Mutating a Minibinder Against a Corynebacterium Nucleosidase

The target is a nucleosidase from Corynebacterium, or possibly one domain of it.

Target sequence: MTASEILFVSATTEEAAHLPPGSDVLVTGVGTINATIALSRRLADGLPGRLINVGTAGALIDGHAGVYEITSALQHDFSDDMISIMTGRPYPNLVEIPAVTDLPKATLATGDAFISDSETRTRLAGRAELVDMEGYAVARVGAAYGVPVTLLKQVSDSADEAASLTWFDAVDRGARELARAVAVVRSWN

The site spans helices, strands and loops, mixing nonpolar side chains with many acidic ones. A 63-residue minibinder meets it mainly through the binder's second helix.

Starting binder: MARKLTKEEIEERMEQLEQEMREFAQALRERGPDSLENRQLAFVMMRIFASEMDSLREQRRRN

Predicted starting complex, target first:
Amino acid sequence: MTASEILFVSATTEEAAHLPPGSDVLVTGVGTINATIALSRRLADGLPGRLINVGTAGALIDGHAGVYEITSALQHDFSDDMISIMTGRPYPNLVEIPAVTDLPKATLATGDAFISDSETRTRLAGRAELVDMEGYAVARVGAAYGVPVTLLKQVSDSADEAASLTWFDAVDRGARELARAVAVVRSWN
Amino acid sequence: MARKLTKEEIEERMEQLEQEMREFAQALRERGPDSLENRQLAFVMMRIFASEMDSLREQRRRN
Repeated sequence: MTASEILFVSATTEEAAHLPPGSDVLVTGVGTINATIALSRRLADGLPGRLINVGTAGALIDGHAGVYEITSALQHDFSDDMISIMTGRPYPNLVEIPAVTDLPKATLATGDAFISDSETRTRLAGRAELVDMEGYAVARVGAAYGVPVTLLKQVSDSADEAASLTWFDAVDRGARELARAVAVVRSWN
Repeated sequence: MARKLTKEEIEERMEQLEQEMREFAQALRERGPDSLENRQLAFVMMRIFASEMDSLREQRRRN
């Protein structure tokens, strides 16, 4: 198996900081547009055997903490539900992702829009459990190139954030959790 | 063509960014009870700060 069998995809260096030495990591920048551009350009140069997106996510409902394997992703700031109403036909914008680990599972809503109010969060919580800014884009690009995708998203509970002395400590803690989860993924493949 | 920052300007911006991050963290703690909305705001802003820091580190490496 070559060194490029797995391509890790992360929006930031910090979220990927503790992946094993020698890991092939693409740092895309934050958001669906940056993720799509960077990953598409990278995959045009050669396909890995698998993409593993590592990153953080926010919770749309209480009770989430730690690292989750994503089993479906949708784009929350694409108006697929309104389009379905206006056209009278289904217009789903969802990707199913077969599970490959024993990690806890969650559903994901991806978007670039800020979720800053309780009404919007409650509406989105009816569609997904977690929210991020890249996962759907990574899954869609992987599908377009025929490369299997795994999305691993870390959710910090509020106690961890409140205990942090700096932003870097909180992100670094999450990155260590993601690195441990990657070891689980590798043991199943 | 965008003007390159000097090494000193990059270091100053990195220090400023770290101060902005501390101020944001303090402001978030002062908003009151923990809520999913505050956690979402923290999640987004921490990732934006990390991305800006990545950009500054890359610029520093090139200098």

All structures and binding effects here are computed, not measured. Mutations are made in the binder, each trial starting from the best design so far.

1. Problem: F43 packs on target T56, A57 and D132, and D54 hydrogen-bonds to target T13. How does a variant with F43→I and D54→K compare in affinity? Solution: It is predicted to fall short, with no reliable pose. Losing either the ring or the hydrogen-bond acceptor could be responsible.

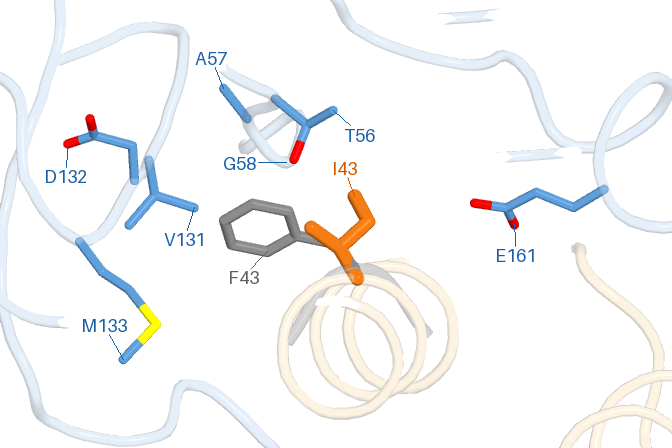
F43→I overlaid on the earlier pose near target T56, A57 and D132, with the old side chain gray, the new one orange and the target blue. In every panel, a dashed line is a polar contact in that particular model; the text goes by what most predictions agree on, which may be fewer bonds.

2. Problem: R47 forms salt bridges with target E15 and E134, D54 bonds to target T13, F49 grazes target W167, and E18 has no steady contact. Good or bad for binding: E18→D, R47→G, F49→E and D54→F? Solution: Bad, by prediction, and the pose is uncertain. Glycine cannot form salt bridges and loosens helices, but no single mutation can be blamed.

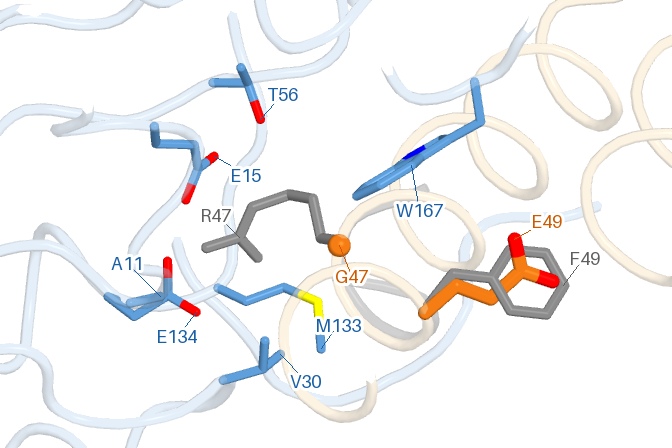
R47→G and F49→E overlaid on the earlier pose near target E15, E134 and W167.

3. Problem: A50 packs on target T12 and W167. After A50→D, does the binder attach better? Solution: No, it is expected to attach less well, and no clear pose emerges. Burying a charge beside tryptophan is probably costly.

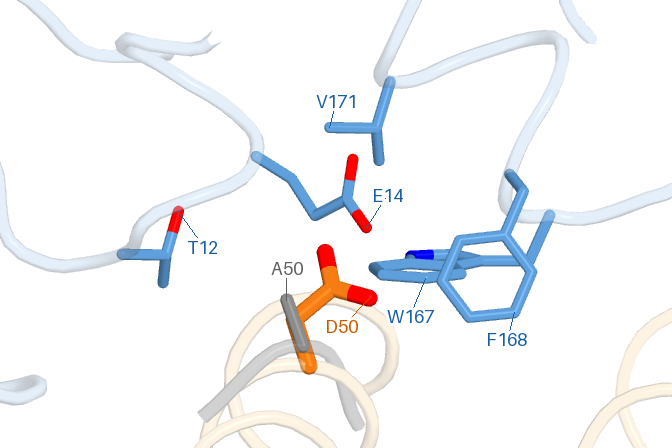
A50→D overlaid on the earlier pose near target T12 and W167.

4. Problem: E37 lies against target S116, D117 and S118 and forms a salt bridge with target R121. What does E37→K do to affinity? Solution: It lowers predicted affinity and leaves the pose in doubt. The charge reversal likely turns attraction to that arginine into repulsion.

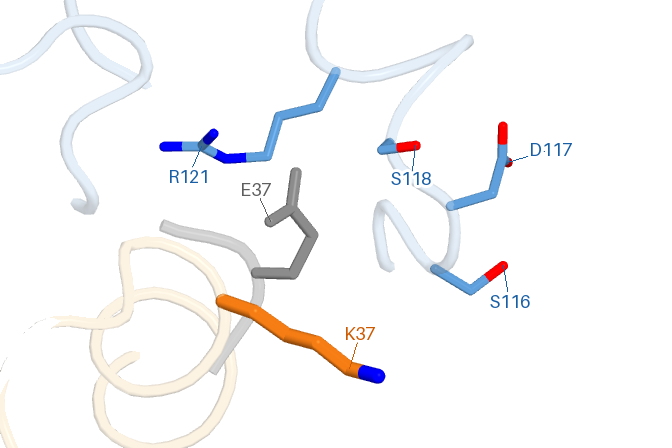
E37→K near target S118 and R121.

5. Problem: R47 pairs with target E15 and E134 and bonds to target T56, while A50 touches target T12 and W167. Do R47→K and A50→F make a better or a worse binder? Solution: A better one, as modelled, and both are kept. K47 retains the salt bridges, and F50 packs on target T12, E14, F168 and V171. The ring plausibly fills space that alanine leaves empty, though neither mutation is tested alone.

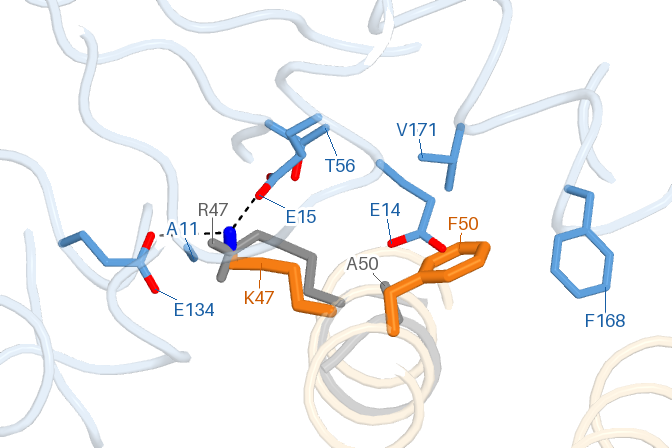
R47→K and A50→F near target E15, E134, F168 and V171.

6. Problem: F43 now rests on target T56, A57, G58 and D132. Would F43→M improve the binder? Solution: Probably not; predicted binding looks unchanged, and phenylalanine stays. M43 touches only target A57, but new contacts elsewhere, including a hydrogen bond from binder E37 to target S118, may compensate.

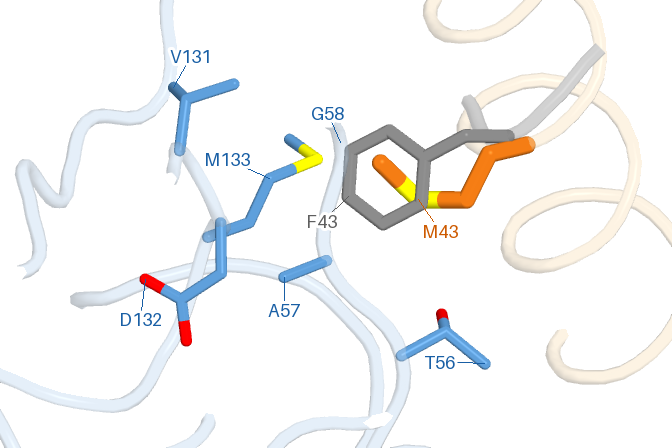
F43→M near target T56, A57 and D132.

7. Problem: F49 now packs on target F168. How does F49→I compare with the best design so far? Solution: Its predicted affinity is lower, with no dependable pose. Isoleucine is also nonpolar, so the ring's reach or flat shape may matter.

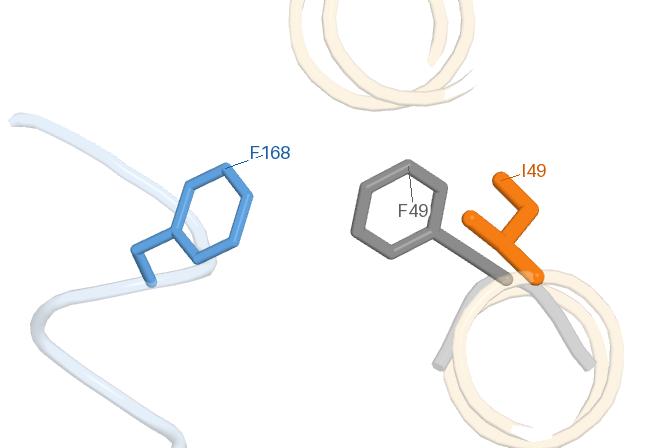
F49→I near target F168.

8. Problem: V44 touches target F114, and M46 touches target W167 and V171. Are V44→F and M46→R good or bad for binding? Solution: Good, the prediction says, and both carry forward. F44 adds packing on target M133, while R46 hydrogen-bonds to target S156 and still lies on W167. Extra nonpolar burial, or a positive charge near an acidic surface, could explain the gain.

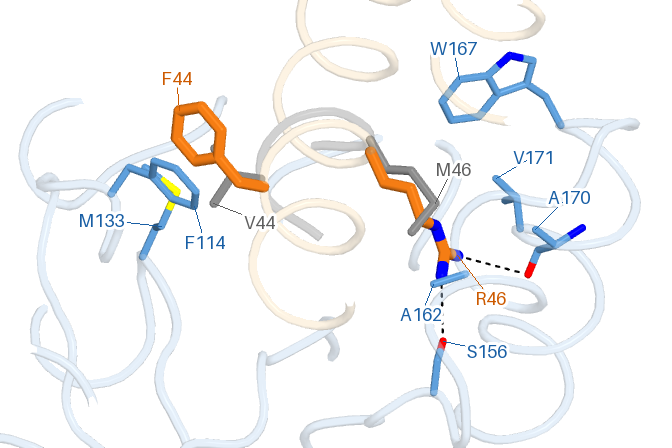
V44→F and M46→R near target F114, M133, S156 and W167.

9. Problem: Q40 packs on target G58 and bonds to the backbone of target A59, and R57 pairs with target E14. Does the binder attach better after Q40→I and R57→L? Solution: No, it is predicted to attach far less well, without a trustworthy pose. Neither new side chain can hydrogen-bond, so two polar anchors are presumably lost together.

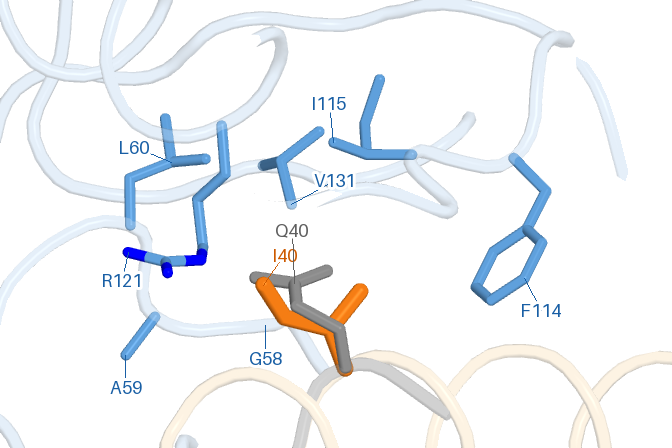
Q40→I overlaid on the earlier pose near target G58 and A59.

10. Problem: Q40 still contacts target G58 and A59. What does Q40→N do to affinity? Solution: It raises computed affinity and is kept. N40 preserves the backbone bond to target A59, and binder E37 regains packing on target S116, D117 and R121, though some other contacts lapse. The shorter amide may let the helix sit more comfortably.

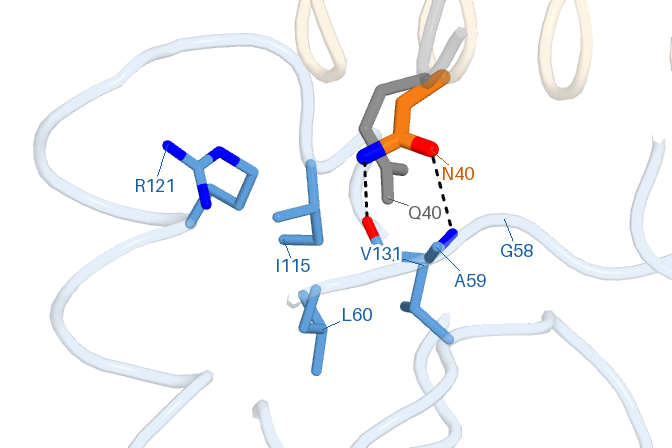
Q40→N near target G58 and A59.

11. Problem: M14 has no steady contact, A25 packs on target W167, L28 only brushes it, and F43 rests on target T56, A57, G58 and D132. Is the binder better or worse with M14→I, A25→Q, L28→I and F43→W? Solution: Better, by prediction, and all four carry forward. W43 hydrogen-bonds to target T56 and extends its packing to target V131 and M133, as suits a larger ring with an NH donor. Q25 bonds to the backbone of target S164, I28 packs on target W167, and I14 has no steady partner. Binder R29 gains bonds to the backbone of target E161 and A162. The credit cannot be divided.

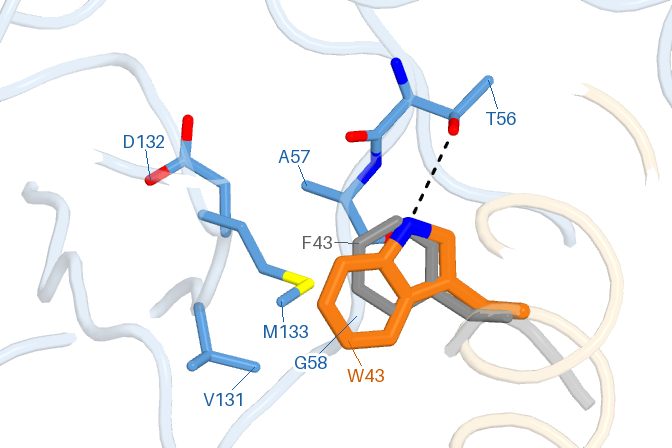
F43→W near target T56, V131 and M133.

12. Problem: Q25 bonds to target S164 and packs on target T166 and W167, S51 touches target V30, and E18 and M53 lack steady contacts. Would E18→K, Q25→A, S51→N and M53→L help? Solution: Probably not; modelled binding is about the same, and none is kept. K18 and L53 reach target F168, and N51 bonds to the backbone of target V30, perhaps offsetting hydrogen bonds lost by binder residues 25 and 29.

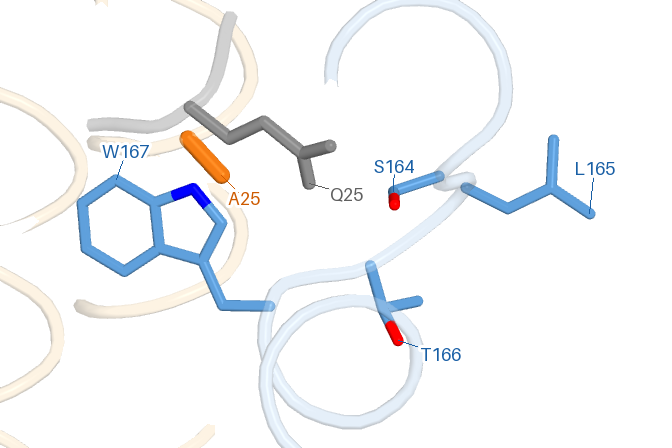
Q25→A near target S164, T166 and W167.

13. Problem: D34, in a binder loop, skims target S158, and F49 now packs on target W167. How does affinity compare after D34→H and F49→R? Solution: It is predicted to fall far short. H34 packs on target E161 and A162, but R49 has no steady contact, and binder R39 loses its salt bridge to target D62. Given trial 7, losing the ring at 49 is a likely contributor.

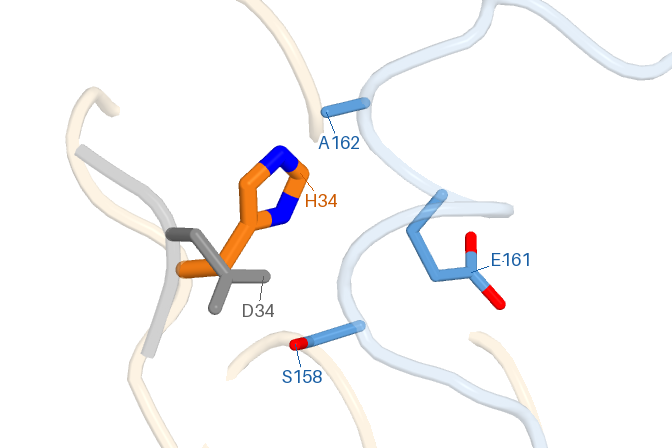
D34→H near target S158, E161 and A162.

14. Problem: Q25 contacts target S164, T166 and W167, while S55 has no steady partner. Good or bad for binding: Q25→A with S55→E? Solution: Bad, as computed. A25 packs on target A163 and W167, E55 finds no partner, and binder residues 25 and 29 again lose their hydrogen bonds. The offsetting contacts of trial 12 are absent, though added negative charge could also hurt.

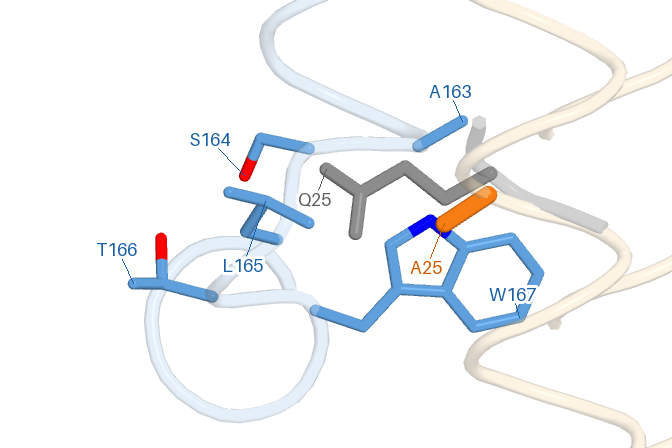
Q25→A near target A163, S164 and W167.

15. Problem: K47 pairs with target E15 and E134, and R57 with target E14. Does the binder attach better after K47→R and R57→K? Solution: No, about as before in the prediction, so neither is kept. R47 maintains both salt bridges, while K57 has no steady contact. Either positive residue seems to serve at 47, which hints that F50 drives the gain in trial 5.

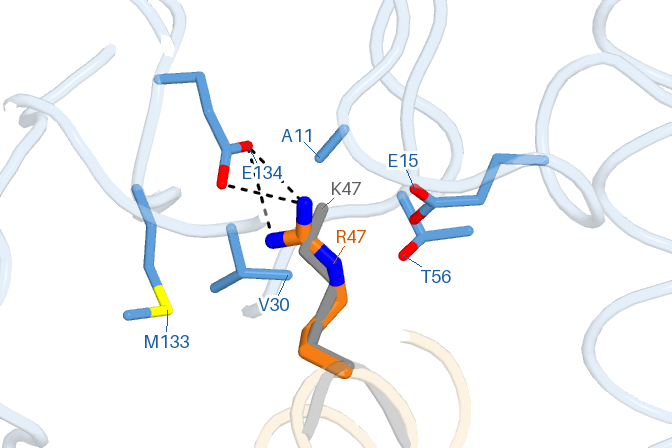
K47→R near target E15 and E134.

The best design overall comes from trial 11. It carries M14→I, A25→Q, L28→I, Q40→N, F43→W, V44→F, M46→R, R47→K and A50→F, and is predicted to bind far better than the start, with a confidently modelled interface.

Final binder: MARKLTKEEIEERIEQLEQEMREFQQAIRERGPDSLENRNLAWFMRKIFFSEMDSLREQRRRN

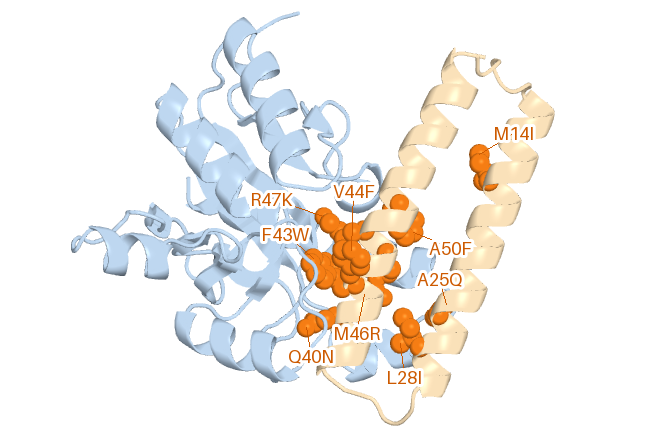
The final complex, with the target pale blue, the binder pale orange and the side chains that differ from the start as orange spheres.

The predictions favor aromatic side chains at binder positions 43, 44, 49 and 50: tryptophan by target T56, and phenylalanines on target F114, M133, W167 and F168. Around these they favor complementary charges, positive at 39, 46 and 47 facing target D62, E161, E15 and E134, and negative at 37 facing target R121. Hydrogen bonds from N40, Q25, R29 and D54 complete the interface, though of these only position 40 is tested alone. The predictions argue against aspartate at 50, lysine at 37 and giving up the ring at 49, and, less directly, against removing the charge at 47 or the polar groups at 40 and 54.